Q: The target is a DUF1643 domain-containing protein. The site spans a helix and neighbouring strands, with greasy side chains set among acids and amides. How does a minibinder cover the one kind while accommodating the other?

Target: MADDVISDAVLSDDGRYRYLLTRQWAPPTAPQLTFVMLNPSTADASADDPTIRRCMAFARREGYGGIVVVNLFAYRATDPRRLLDVDDPIGPNNREILQSAIGLARHRVVAAWGVDGGTFGREQAIFVEHIATRHPLQELGRTKDGHPRHPLYVRGDAPLVDRTVGYA

Starting binder: MKEKFLKMKDAKEVLKVLLKISGLSSKEQKKVLDIFLKKFSNGKSKISSEEFESFLKKDGFDEPFIEFFSFFFN

Folding the sequences together gives this model.
Amino acid sequence: MADDVISDAVLSDDGRYRYLLTRQWAPPTAPQLTFVMLNPSTADASADDPTIRRCMAFARREGYGGIVVVNLFAYRATDPRRLLDVDDPIGPNNREILQSAIGLARHRVVAAWGVDGGTFGREQAIFVEHIATRHPLQELGRTKDGHPRHPLYVRGDAPLVDRTVGYA
Amino acid sequence: MKEKFLKMKDAKEVLKVLLKISGLSSKEQKKVLDIFLKKFSNGKSKISSEEFESFLKKDGFDEPFIEFFSFFFN
Repeated sequence: MADDVISDAVLSDDGRYRYLLTRQWAPPTAPQLTFVMLNPSTADASADDPTIRRCMAFARREGYGGIVVVNLFAYRATDPRRLLDVDDPIGPNNREILQSAIGLARHRVVAAWGVDGGTFGREQAIFVEHIATRHPLQELGRTKDGHPRHPLYVRGDAPLVDRTVGYA
Repeated sequence: MKEKFLKMKDAKEVLKVLLKISGLSSKEQKKVLDIFLKKFSNGKSKISSEEFESFLKKDGFDEPFIEFFSFFFN
């Protein structure tokens, strides 16, 4: 079947921040799977990159009609180490946006911020864990130290499982 | 007393996010955003939580959506 995917995003005016990315292949009222990752890449063109394609594949597998992608840090960088050198890697609106996207999520929210999100991003990760009150966070995989794996670093058949133990 | 303020550019970005997760069509989203921009184009630099909530109610957003947004500003 032809893949009529509606692609959209919310960026800051200067393009330094991407607060939200969406992909929809069913009507807007259909369930969406929300992913919380580390930060957007500058290689994120309107065409899907490998990460977004992987998120879409997981969402289709689970019967969702689209994805919502938000990030612990809204600053666009291909190399996440650059977040350490940026004055405001979170972004002026990102906490409000995370509260909206996660608090209004009608369905599951997947933690997928990787090791970096659980280390230098830990304060933001804990914030996300605290605001995820409507639905327990899910994850596709977990590192030895308890970090939810990024979608590119799990098998395509990885199950969505509850993230019942967050950071302690 | 616990009124929160957003700069107009920040309120615009928040509204765009709310629209994208609202279940509205792209056409409806654009219409709501255009109405917002027209209403607040008169040089206001900030918007209060009460003004933003009032706008959402008048534009027919669902009650749970409005209720959540109200909590967001509290």

A: It starts with its first helix across the target's strands and its fourth against the target's helix. Every structure and effect here is a computed prediction, with no binding measurement behind it. Each candidate mutates the reference, the best binder so far.

Q: Is Val17Tyr likely to strengthen binding?

A: No, it probably weakens it greatly. In the first helix, binder Val17 nestles among the target's Val10, Leu20 and Ile97. With tyrosine, no reliable binding arrangement emerges, suggesting that this hydrophobic spot cannot fit a large ring.

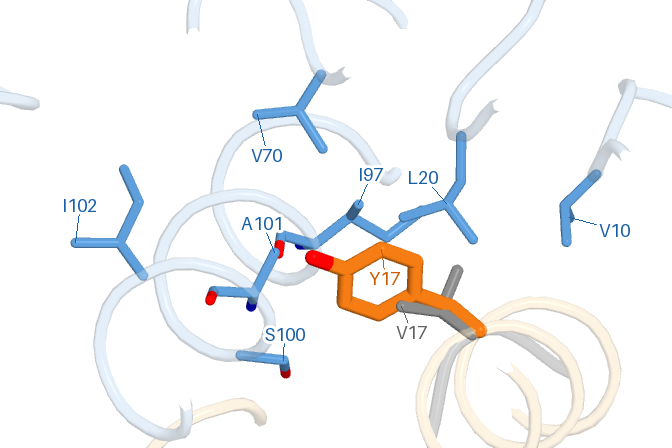
Val17Tyr laid onto the earlier pose near target Val10, Leu20 and Ile97, with the old side chain gray, the new orange and the target blue. Dashes in these pictures mark polar contacts in a single prediction; the text goes by what most predictions agree on, which may be fewer bonds.

Q: Which way does Glu13Ile shift affinity?

A: Upward, by prediction. The first-helix glutamate touches target Tyr19 and hydrogen-bonds to target Asn93, but lies near the target's negative Asp13. Isoleucine rests against both Tyr19 and Asn93, and removing the repulsion plausibly outweighs the lost hydrogen bond. This becomes the reference.

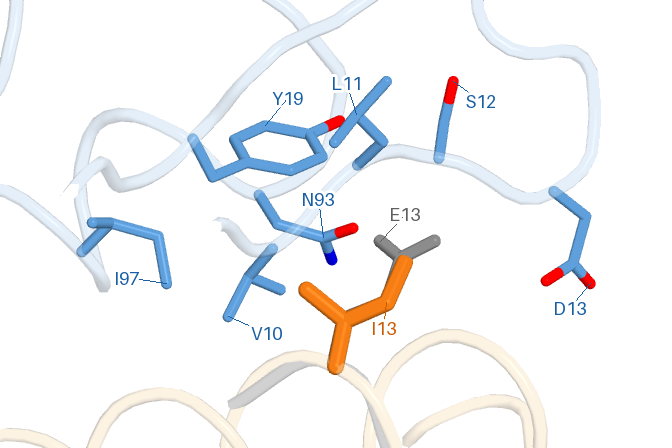
Glu13Ile with target Asp13, Tyr19 and Asn93.

Q: True or false: a candidate with Val17Met, Pro64Asp and Glu67Ile binds less tightly than the reference.

A: True, it is predicted to bind far less tightly, and its placement is uncertain. In the fourth helix, binder Pro64 only grazes target Leu104 and Glu67 has no lasting partner. Crowding at position 17 is the natural suspect, though this candidate cannot separate the three.

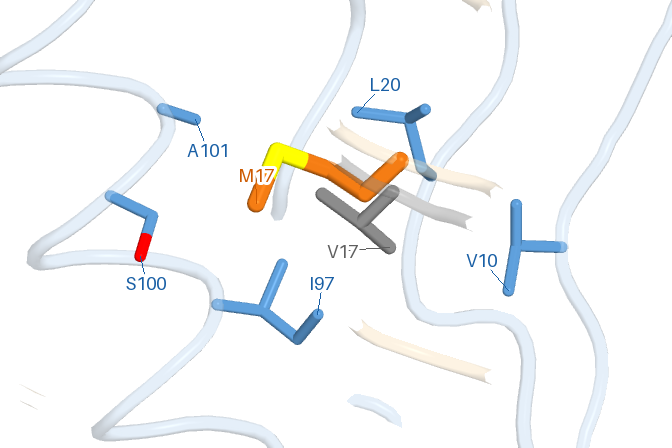
Val17Met with target Val10, Leu20 and Ile97.

Q: Would Leu18Phe with Phe71Leu compromise the binder's hold?

A: Unlikely; the hold would probably tighten greatly. Binder position 18 skims the target's helix either way. In the fourth helix, Leu71 keeps the contact with target Gln99 and adds Glu96, while binder Phe72 gains target Asn93 and Ile97. The smaller leucine may let that helix settle, but neither mutation can be credited alone. Both carry forward.

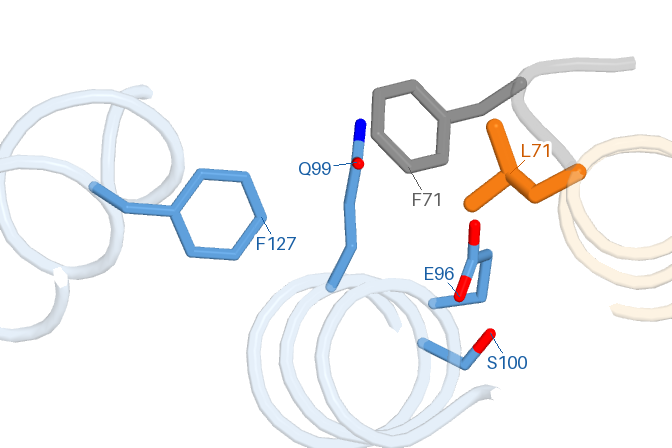
Phe71Leu with target Glu96, Gln99 and Ser100.

Q: Would Asn74Lys leave the candidate binding any differently?

A: Essentially no, as modelled. The binder's last residue goes from having no stable partner to forming a salt bridge with target Glu96. At a chain end, such a pair may barely repay the cost of shedding water. The reference stands.

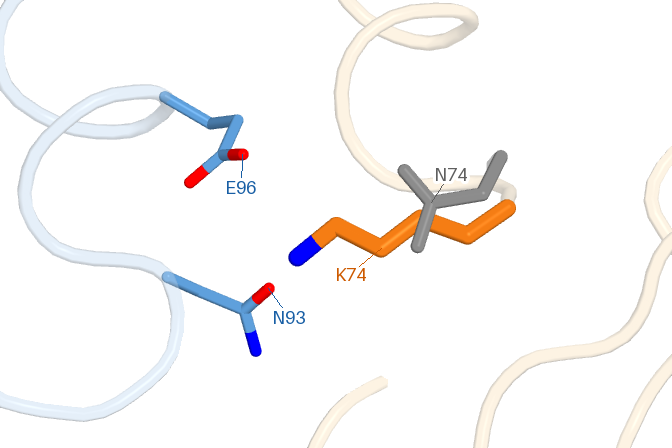
Asn74Lys with target Asn93 and Glu96.

Q: Are Asp10Trp, Lys20Met and Phe68Met together likely to strengthen binding?

A: No, they probably weaken it sharply. The binder shifts, and its Trp10 lies against target Asn93 and Glu96. Binder Met20 spreads along the strands but gives up lysine's salt bridge to target Asp8. Binder Phe68 covers target Gln99, Ser100, Gly103 and Leu104, whereas methionine keeps only Leu104. Losing that flat ring may matter, but the blame cannot be divided.

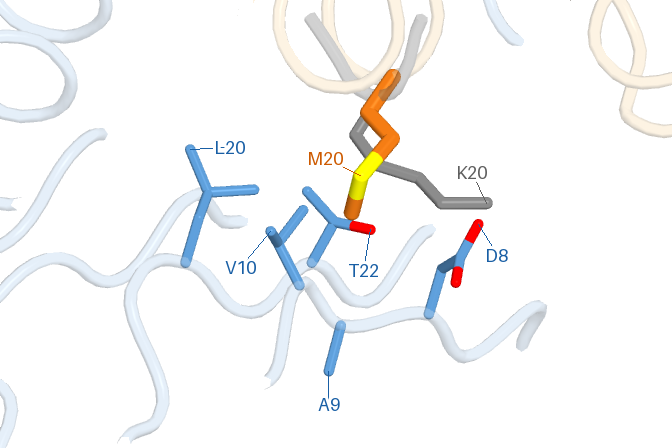
Lys20Met with target Asp8, Val10, Leu20 and Thr22.

Q: In which direction do Pro64Asp and Asn74Lys move affinity?

A: Neither; it is likely unchanged. Binder Asp64 trades proline's faint touch on target Leu104 for a salt bridge with Arg134, while binder Lys74 finds no consistent partner this time. Peripheral charge pairs seem to add little, and neither mutation is kept.

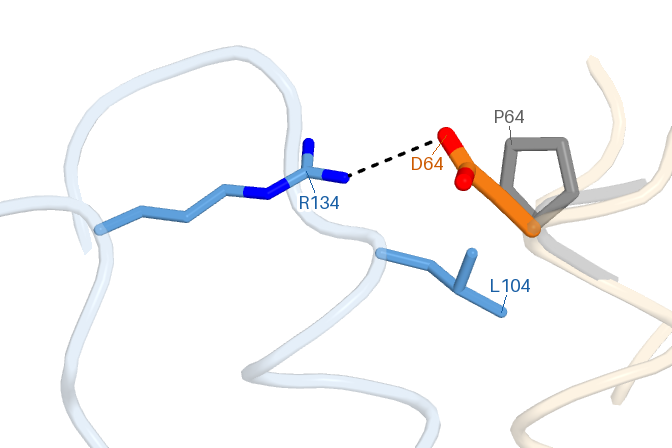
Pro64Asp with target Leu104 and Arg134.

Q: True or false: the Phe65Leu candidate binds less tightly than the reference.

A: True, according to the prediction. The binder's fourth-helix Phe65 leans on target Leu104, which leucine scarcely reaches. Binder Phe18 picks up contacts with target Ser100 and Leu104, but these apparently do not replace the ring's coverage.

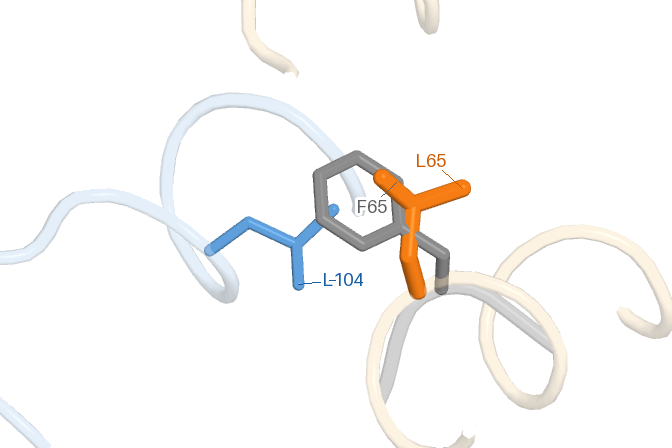
Phe65Leu with target Leu104.

Q: Would Phe72Lys compromise the hold?

A: Yes, probably severely. Binder Phe72 lies against target Asn93, Glu96 and Ile97. Lysine hydrogen-bonds to the target's Ser100 and the backbone of Glu96, but leaves Ile97, and binder Leu71 loses its contacts with target Glu96 and Gln99. Polar bonds appear a poor exchange for this hydrophobic packing.

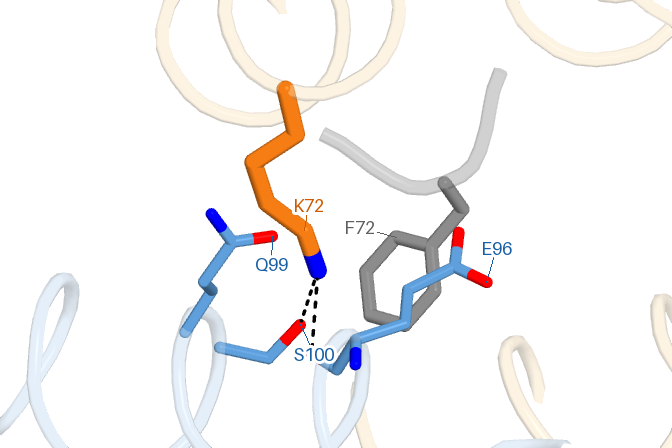
Phe72Lys with target Glu96, Gln99 and Ser100, the old binder laid onto the new pose.

Q: Would Ile13Glu with Val17Ile make any difference to binding?

A: Yes, predicted binding is much weaker, with no trustworthy pose. The binder's Ile13, which rests on target Tyr19, reverts to the less favored acid, and position 17 gains a carbon beside target Val10, Leu20 and Ile97. Repulsion and crowding could both contribute.

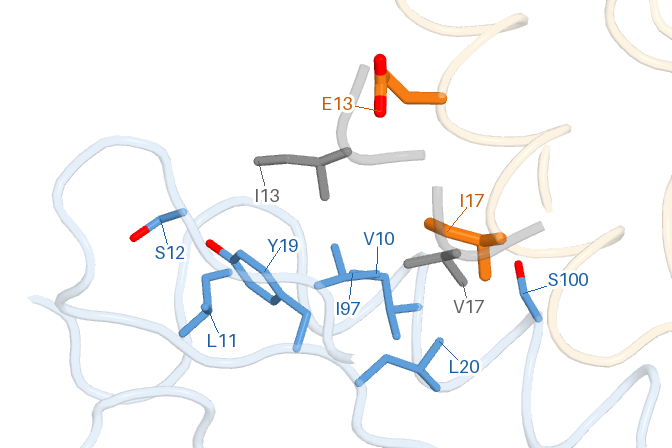
Val17Ile and Ile13Glu with target Val10, Tyr19, Leu20 and Ile97.

Q: Is Val17Met alone likely to strengthen binding?

A: No, it probably weakens it drastically, again leaving the placement unresolved. This mutation could by itself explain the earlier triple's decline. Methionine is hydrophobic and flexible, so the trouble among target Val10, Leu20 and Ile97 is presumably size or shape.

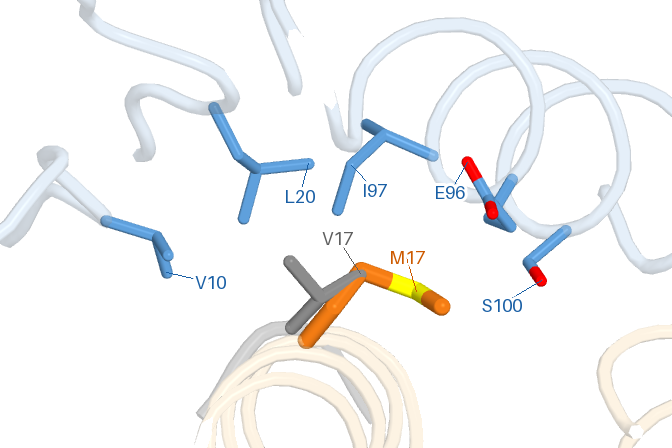
Val17Met with target Val10, Leu20, Ile97 and Ser100.

Q: Which way does Pro64Asp alone shift affinity?

A: Neither way, in all likelihood. Like the proline, binder Asp64 only brushes target Leu104, and the salt bridge to target Arg134 does not recur. This edge position seems tolerant, and the reference is unchanged.

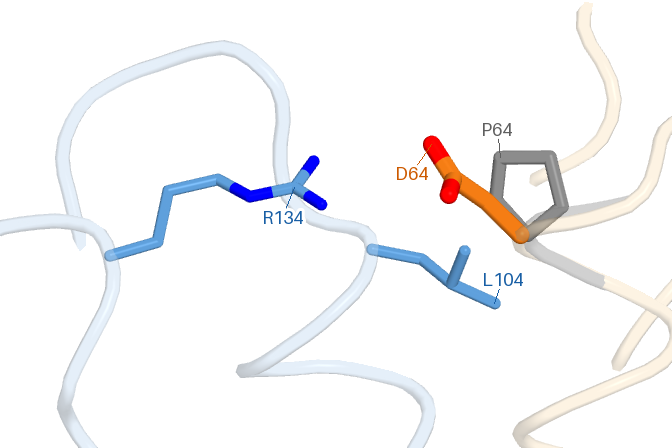
Pro64Asp with target Leu104 and Arg134.

Q: True or false: Phe18Trp, Lys20Glu and Ser22Tyr together make binding less tight.

A: True, far less tight by prediction, and no dependable pose remains. Binder Lys20 pairs with target Asp8, so glutamate would set acid against acid. Binder Phe18 and Ser22 have little or no target contact, though larger rings could crowd their surroundings. Any of the three may be responsible.

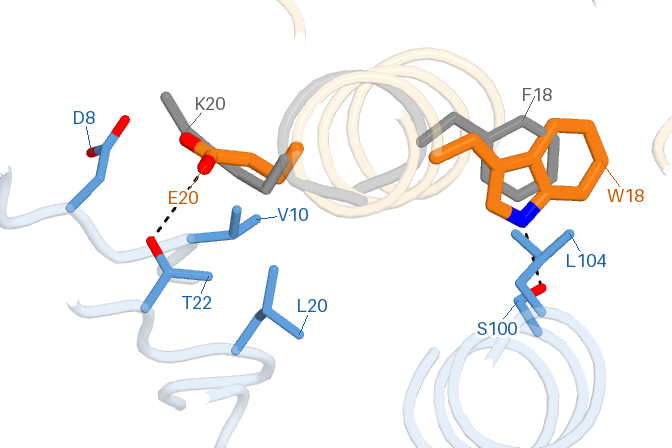
Lys20Glu and Phe18Trp with target Asp8, Leu20, Ser100 and Leu104.

Q: Would Ile21Leu, Leu24Lys and Pro64Asp compromise the hold?

A: Unlikely; it would probably tighten. In the first helix, binder Ile21 touches target Val68 and Leu104, while leucine, branching farther from the backbone, meets target Leu20 and Ala101. Binder position 24, in a loop, still only grazes target Pro28, and 64 likewise Leu104. With Pro64Asp neutral alone, a better fit at 21 is the likeliest explanation, though Leu24Lys is not excluded. All three enter the reference.

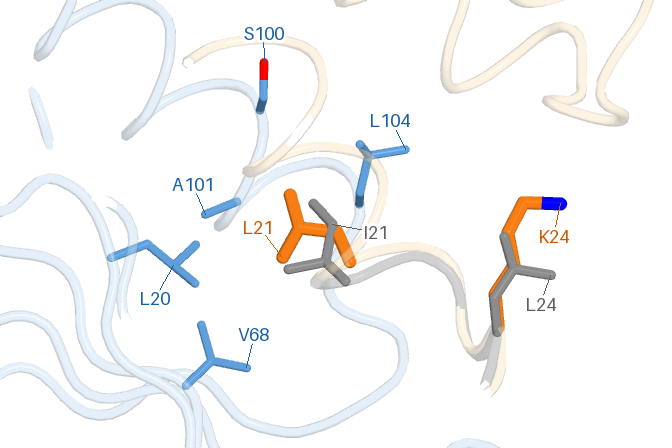
Ile21Leu and Leu24Lys with target Leu20, Val68, Ala101 and Leu104.

Q: Would Lys20Leu with Ser49Glu leave binding any different?

A: No, it is expected to stay about level. Leucine at binder position 20 keeps lysine's packing against target Asp8, Leu20 and Thr22 without the salt bridge, so that bridge looks dispensable. Binder position 49, in the third helix, makes no lasting contact either way. Neither mutation is retained.

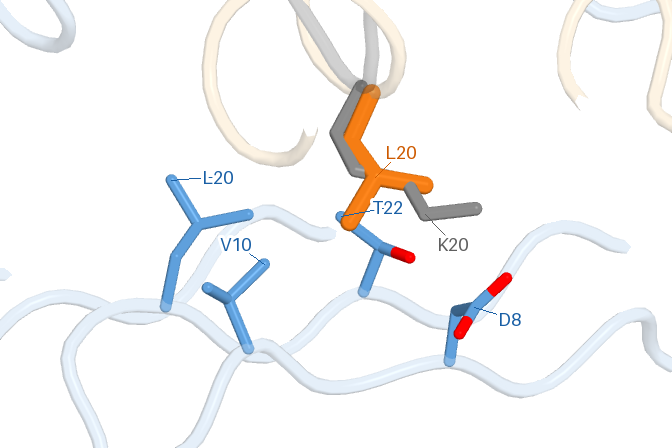
Lys20Leu with target Asp8, Leu20 and Thr22.

Q: Are Ser26Val and Phe40Ile likely to strengthen binding?

A: No, they are probably neutral. Both sit in the binder's second helix. Val26 turns serine's glancing touch on target Ile6 into nonpolar packing, perhaps too peripheral to count, and position 40 stays out of the interface. The reference holds.

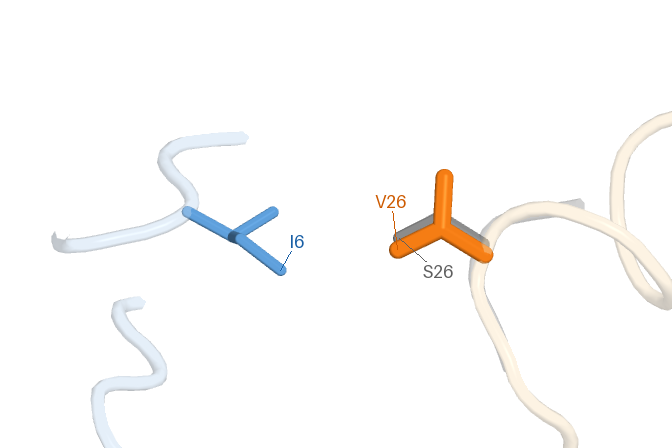
Ser26Val with target Ile6.

Q: In which direction do Phe18Leu and Phe68Tyr move affinity?

A: Downward; it likely drops. Binder Tyr68 covers the same target residues as phenylalanine, Gln99, Ser100, Gly103 and Leu104, and binder position 18 remains marginal. The contacts do not explain the loss. The added hydroxyl or the smaller residue at 18 could be the cost, and both are set aside.

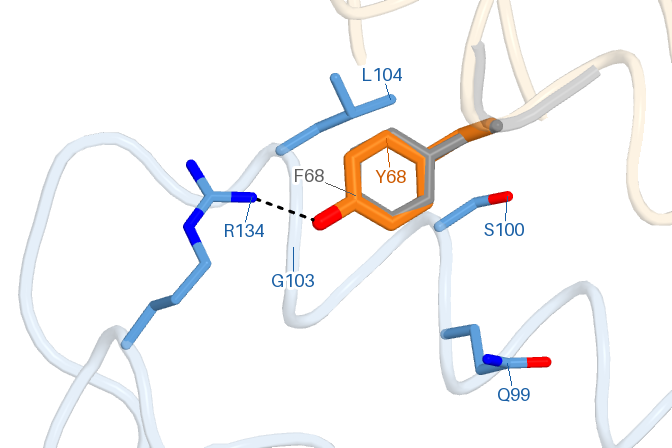
Phe68Tyr with target Gln99, Ser100, Gly103 and Leu104.

Q: Which design comes out best overall?

A: The one combining Glu13Ile, Leu18Phe, Ile21Leu, Leu24Lys, Pro64Asp and Phe71Leu. It is predicted to bind far better than the starting binder, with a confidently modelled interface.

Final binder: MKEKFLKMKDAKIVLKVFLKLSGKSSKEQKKVLDIFLKKFSNGKSKISSEEFESFLKKDGFDEDFIEFFSLFFN

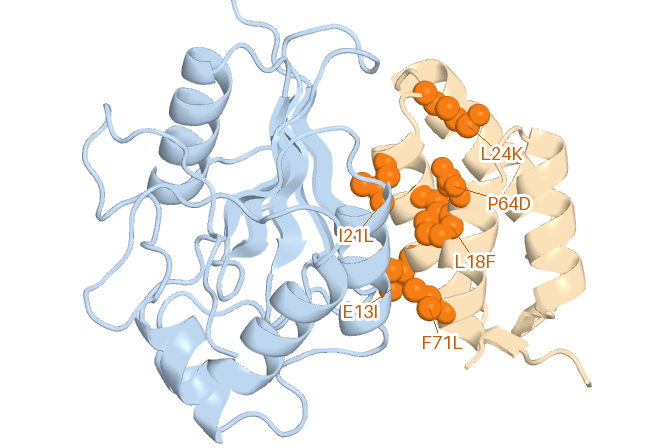
The final complex, with the target pale blue, the binder pale orange and side chains that differ from the start as orange spheres.

Q: What does this target want from a binder?

A: The predictions favor closely fitted hydrophobic side chains on two helices. On the binder's first helix, that means uncharged Ile13 against target Val10 and Tyr19, small Val17 against Val10 and Ile97, and Leu21 against Leu20 and Ala101. Binder Lys16 also touches target Val10, and position 20 accepts lysine or leucine.

On the fourth helix, they favor phenylalanine at 65 for target Leu104, at 68 for the surface around Gly103, and at 72 for Asn93, Glu96 and Ile97. Leu71 is favored together with Phe18, although only the pair is tested as an improvement.

They disfavor enlarging binder Val17, an acid at 13, shrinking Phe65 and replacing Phe72 with lysine. An acid at 20 and substitutions at 68 are suspect, but appear only in combinations. Extra salt bridges at the rim bring no predicted gain.